User: The target is a DUF779 domain-containing protein from Eubacteriales: MQVLAHGLVAAMLKQVRQDRLGNLLFYIGEGCCDGTAPYLYENFIVEPTAVQIGSAYGVPVYTSQRLAALHTGKTLILTVITSVGDRFSIESDHGLQLVLLPQPRKDDI

The starting design is a nanobody: QVQLVESGGGLVQAGGSLRLSCAASGFTSNNYAVYWYRQAPGKEREWVAAIVMLRDLSEYADSVKGRFTISRDNAKNTVYLQMNSLKPEDTAVYYCYVVTYSQYWGQGTQVTVSA

This is the structural model for those sequences.
Amino acid sequence: MQVLAHGLVAAMLKQVRQDRLGNLLFYIGEGCCDGTAPYLYENFIVEPTAVQIGSAYGVPVYTSQRLAALHTGKTLILTVITSVGDRFSIESDHGLQLVLLPQPRKDDI
Amino acid sequence: QVQLVESGGGLVQAGGSLRLSCAASGFTSNNYAVYWYRQAPGKEREWVAAIVMLRDLSEYADSVKGRFTISRDNAKNTVYLQMNSLKPEDTAVYYCYVVTYSQYWGQGTQVTVSA
């Protein structure tokens, strides 16, 4: 499982850093059905079995062993949209929301 | 039904300018982000610029910073890419790409920059 961060994530992190000085991390958790849900946390302690799958603009990206195995060989794109509600994710404080999308295949255009 | 229509491509001399438009319709709300990607022949698609609707958040690829400006008109559901100081290496098909919880691509518009 690989995650590439879109440039809007860097812009979002700059806004977050105006209010937050702690250790940031991204966590890719379970979404609905077989989906994923991205979160941004400050000073969060991941479970001992968490897998670091990379970093985005110097911020580490974690997921569970299950999700890392399930998405072996896949690349997902981490990006940002306008928030539609409250979430336990720091970017919500700025009216923003993280999303993960499959990397577009060149045959899909 | 969602539709994305790009326009504003064409042939231009190096150092010139073009303005691309992406008109979006069929979305139930403006809780989305709009991206410009480009693809030159024989190369992988690359990101150019992006903007979040309804918020002041935008960003550019390093190769276009200072030359390209992304903007939006929320009343028309349209995003613009102002491309200045164009170079032959900017020659590509430019795609509008919209992200919600799903993803939507436009048909692309050709930009050709001659030396």

How does it sit on the target?

Reply: All structures and outcomes here are computed predictions, unconfirmed by experiment. Numbering runs sequentially along each chain, and residues are the nanobody's unless marked as the target's.

In CDR2, A50, V52 and L57 gather around target L8, while M53 and R55 meet target T82. In CDR1, Y35 lies against target H6, L8 and T79. CDR3 covers target strand residues I81, Q97, V99 and L101, and the framework reaches target H6, G7, P104 and I109.

User: Y101 hydrogen-bonds to target Q97 and rests against target Q97 and V99. Is the Y101N candidate a stronger binder?

Reply: No, it is predicted to bind about as well. N101 makes no lasting contact, but A33 meets target I81 and E59 meets target L8, perhaps offsetting the lost ring. The start remains the reference, the design to beat.

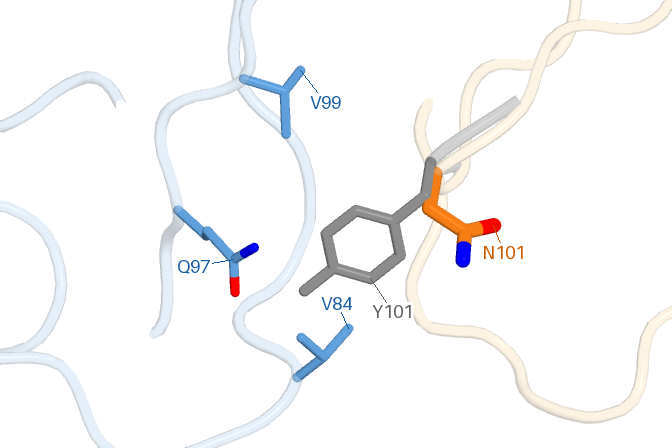
Y101N near target V84, Q97 and V99, with the old side chain gray, the new one orange and target residues blue. Each close-up shows one of several predicted models, with close polar atoms joined by dashes; the text goes by what most predictions agree on, which may be fewer bonds.

User: D56 hydrogen-bonds through its backbone to target Q15. Is D56V stronger or weaker than the reference?

Reply: Neither, it is modelled as about on par. Valine keeps that bond, which needs no particular side chain.

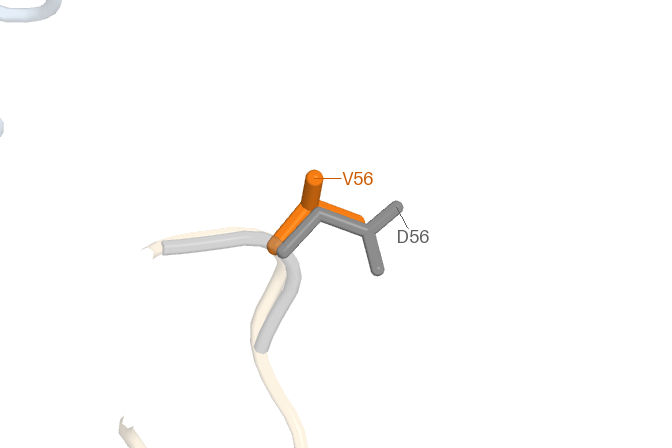
D56V, with no target residue near enough to draw.

User: Q103 grazes target P102 and P104. Is Q103Y better, worse or the same for binding?

Reply: The same, by prediction. Tyrosine lies against target P102 and hydrogen-bonds to target D108, which W105 now also touches. These added contacts bring no evident gain.

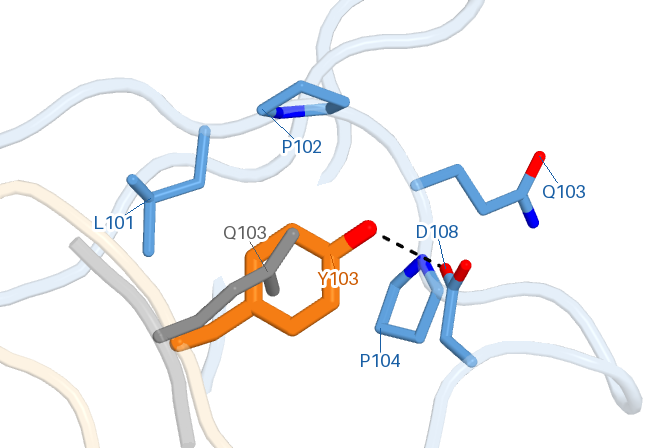
Q103Y near target L101, P102, Q103, P104 and D108.

User: Y32 only brushes target I81 and T82. Is binding preserved with Y32M?

Reply: Yes, predicted binding is essentially preserved. Methionine is just as peripheral, and Y101 adds a contact with target V84. The ring at 32 seems dispensable.

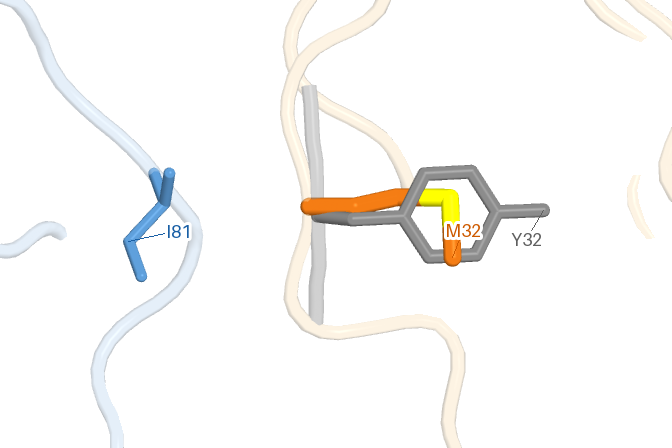
Y32M beside target I81.

User: Y97 lightly touches target L101 and P104. What does Y97I do to binding?

Reply: It weakens predicted binding, so the start remains the reference. The complex cannot be placed reliably, leaving no new contacts to interpret. The tyrosine may support the nanobody's own structure.

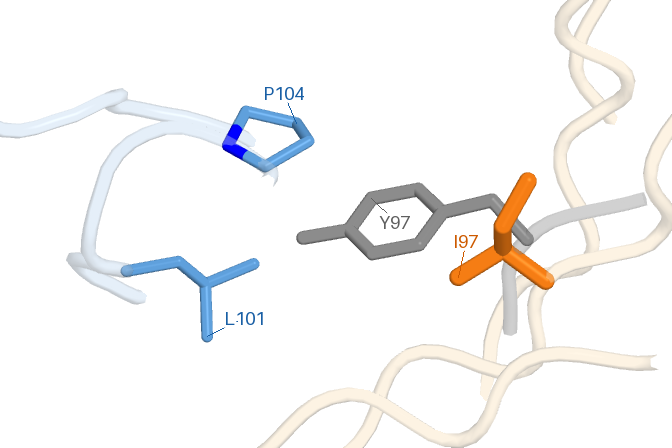
Y97I near target L101 and P104.

User: M53 makes a backbone hydrogen bond to target T82. Is M53N a stronger binder?

Reply: Yes, it is predicted to be stronger and becomes the reference. N53 keeps the bond, the backbones of N30 and Y32 also bond to target T82, and A33 meets target I81. The shorter, polar side chain probably lets CDR1 settle against this strand.

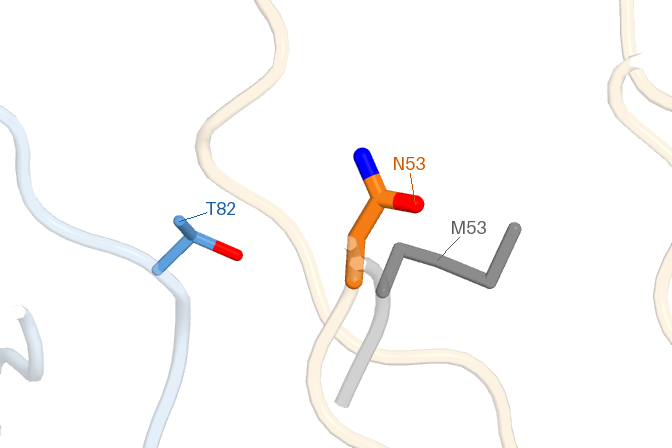
M53N beside target T82.

User: Back at D56, with its backbone bond to target Q15, is D56F stronger or weaker than the reference?

Reply: Weaker in the prediction, so it is dropped. F56 has no stable contact, N30 loses its bond to target T82, and Q103 leaves target L101. Since valine was tolerated earlier, the ring's bulk is a likelier cause than the lost charge.

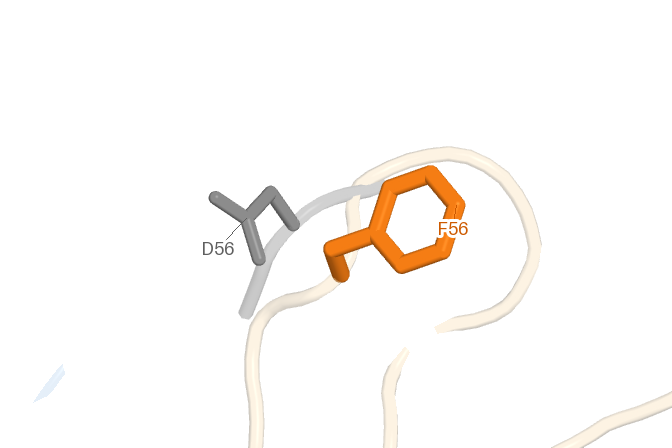
D56F, with no target residue within drawing range.

User: Y35 touches target H6 and L8 and hydrogen-bonds to target T79, while S58 skims target L8 and A11. Is Y35V with S58Y better, worse or the same?

Reply: Better, as computed, and both mutations carry forward. V35 touches only target H6, and Y58 stays marginal. L57 gains target V80 and V99 gains target T79, though Q103 leaves target L101. A smaller residue at 35 may allow closer seating, but neither mutation can be credited alone.

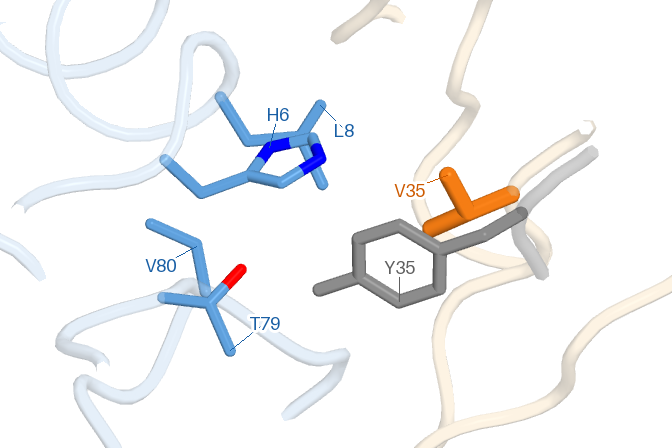
Y35V near target H6, L8, T79 and V80.

User: T28 has no persistent contact with the target. Is binding preserved with T28P?

Reply: Yes, it is expected to be essentially unchanged. Proline also stays clear of the target, and the loop apparently tolerates its rigidity. The reference keeps T28.

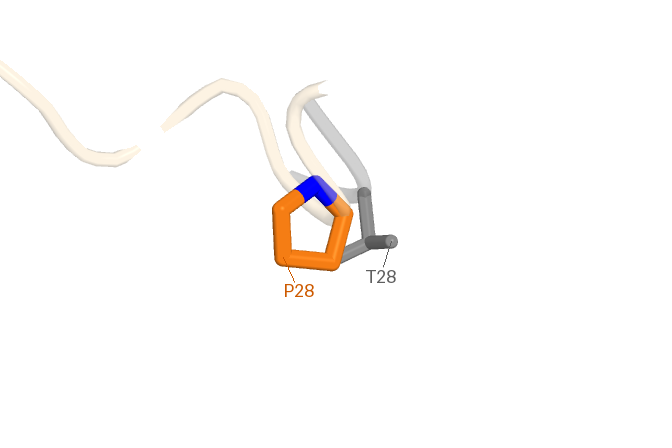
T28P, with no target residue close enough to show.

User: Y101 still lies on target Q97 and V99, hydrogen-bonding to the former. What does Y101F do?

Reply: Nothing notable; predicted binding holds steady, and Y101 stays. Phenylalanine loses the bond but touches target I81, Q97 and V99, suggesting that the hydroxyl adds little.

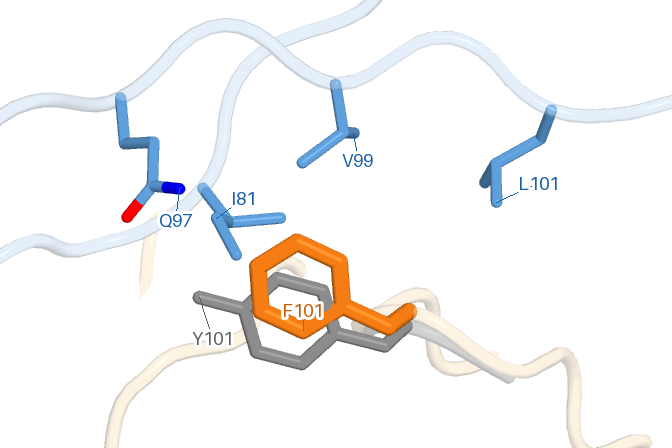
Y101F near target I81, Q97, V99 and L101.

User: N53 bonds through its backbone to target T82. Is N53Y a stronger binder?

Reply: No, it is predicted to be far weaker and is discarded. Y53 loses the bond and hardly reaches target T82. V99 leaves target T79, although Q103 regains target L101. The ring probably cannot fit where compact asparagine sits.

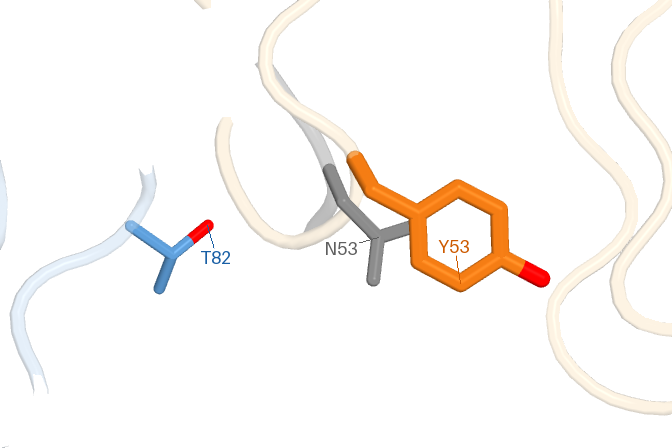
N53Y beside target T82.

User: V35 rests against target H6. Is V35D stronger or weaker than the reference?

Reply: Stronger, by prediction, making it the new reference. D35 and W47 both gain hydrogen bonds to target H6, while V99 loses target T79. A short carboxylate can accept a hydrogen bond from histidine, which likely suits this spot better than valine's nonpolar contact.

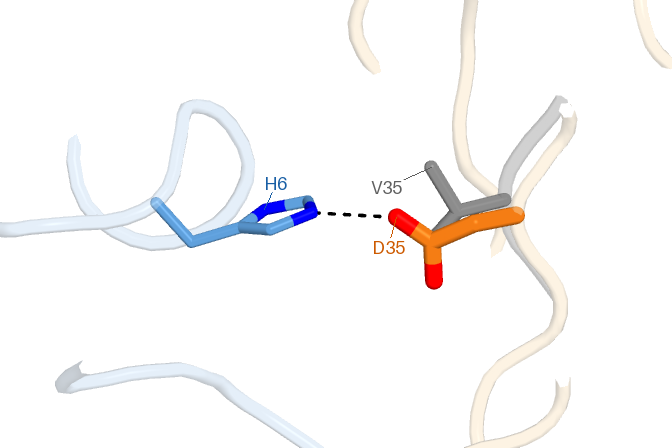
V35D beside target H6.

User: The nanobody's V99 sits against target I81 and L101. Is V99P better, worse or the same?

Reply: The same in the prediction, so V99 stays. Proline only grazes target L101, A33 leaves target I81, and hydrogen bonds to target S83 and Q97 disappear. New contacts with target V84, P102 and P104 may compensate.

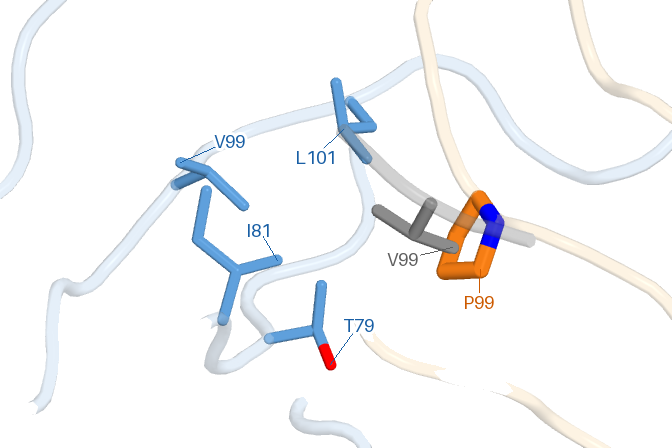
V99P near target T79, I81, V99 and L101.

User: Y58 skims target L8 and A11, and Q103 hydrogen-bonds to the backbone of target P102. Is binding preserved with Y58D plus Q103K?

Reply: No, predicted binding is reduced, and neither is kept. D58 remains marginal, while K103 loses the bond and only brushes target P102, P104 and D108. L57 leaves target V80, and E59 gains target L8. The lost bond or a shift in CDR2 could be responsible, but the two mutations are not separated.

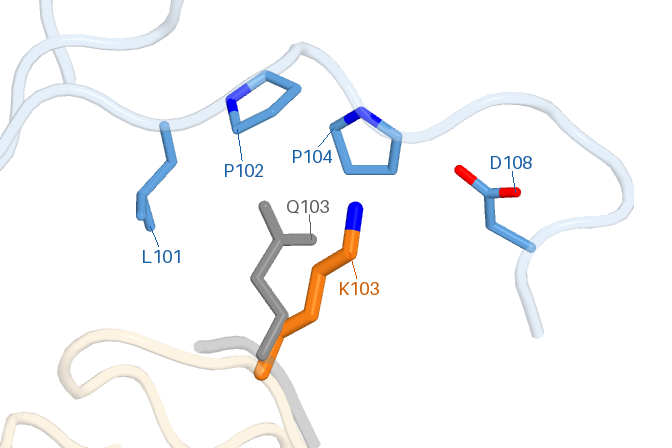
Q103K near target L101, P102, P104 and D108.

User: A33 nestles against target I81. What does A33L do?

Reply: It greatly weakens modelled binding, so A33 stays. Leucine reaches target L8 and T79 instead. Despite added contacts at target H6 and P104, L57 leaves target V80, Y101 leaves target V99, and Q103 loses its bond to target P102. The larger side chain probably wedges the surfaces apart.

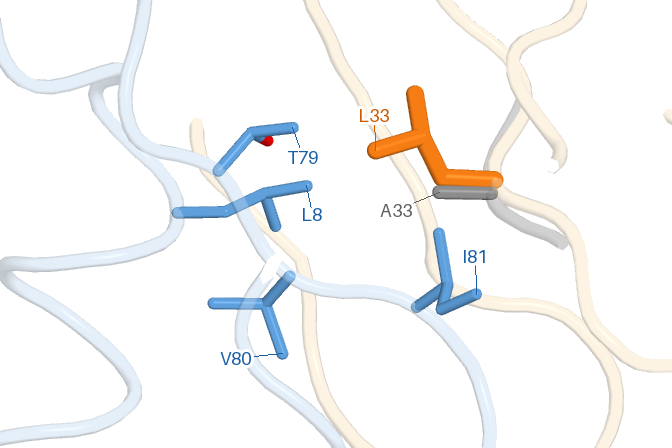
A33L near target L8, T79, V80 and I81.

User: N30 has a backbone bond to target T82, and D35 bonds to target H6. Is N30L with D35Y a stronger binder?

Reply: No, this candidate is predicted to be far weaker and is set aside. Y35 recovers its original contacts with target H6, L8 and T79 but lacks aspartate's bond to the histidine, and L30 scarcely meets target T82. Bonds to target S83 and P102 also go, as does E44's salt bridge to target K106, while N31 and Y101 gain target V84. Renewed bulk at 35 may shift the nanobody, though N30L could share the blame.

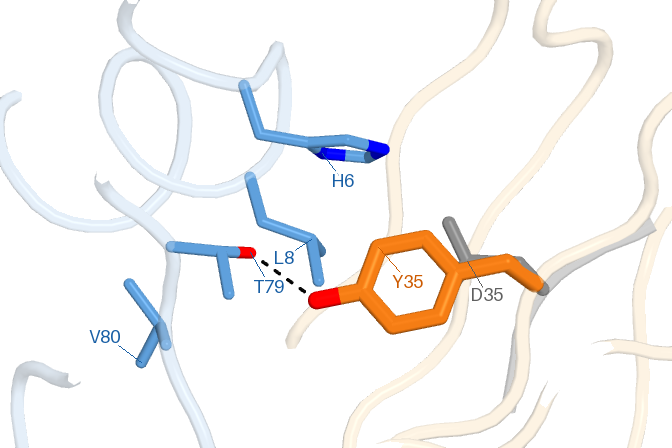
D35Y near target H6, L8, T79 and V80.

User: I51 makes only glancing contact with target L8. Is I51L stronger or weaker than the reference?

Reply: Neither, it is computed to be about level, and I51 stays. Leucine's contact is equally faint, as might be expected from a conservative swap at a position that probably faces inward.

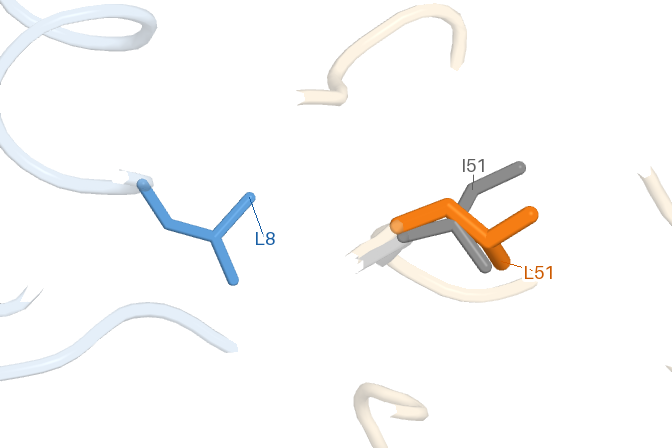
I51L near target L8.

User: Which design is best overall?

Reply: The one carrying Y35D, M53N and S58Y relative to the start. It is predicted to bind far better than the starting design, with a confidently modelled interface.

Its sequence is: QVQLVESGGGLVQAGGSLRLSCAASGFTSNNYAVDWYRQAPGKEREWVAAIVNLRDLYEYADSVKGRFTISRDNAKNTVYLQMNSLKPEDTAVYYCYVVTYSQYWGQGTQVTVSA

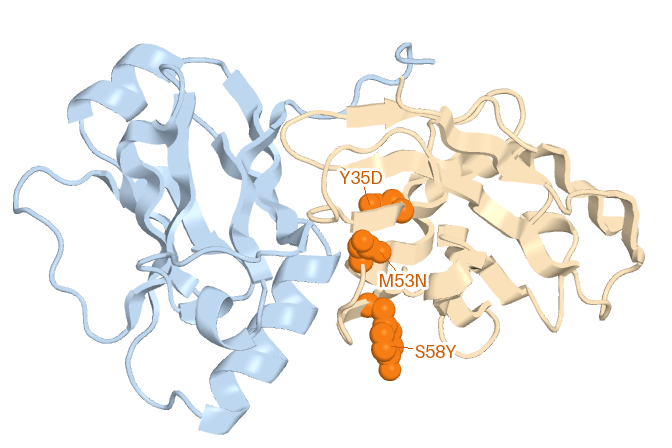
The final complex, with the target pale blue, the nanobody pale orange and side chains that differ from the start as orange spheres.

User: What does this target want from a binder?

Reply: The predictions favor a close fit along target I81 and T82, with backbone hydrogen bonds from positions 30, 32 and 53, a small alanine at 33 and a compact asparagine at 53. At target H6, they favor a short hydrogen-bond acceptor, D35, alongside W47. Nonpolar A50, V52 and L57 cover the patch around target L8, and R55 bonds to the target backbone, though no mutation tests these four.

Positions 99 and 101 appear tolerant, and extra contacts at 103 bring no predicted gain. The predictions argue against bulk at 33, aromatic rings at 53 or 56 and probably 35, isoleucine in place of Y97, and the pairing of Y58D with Q103K.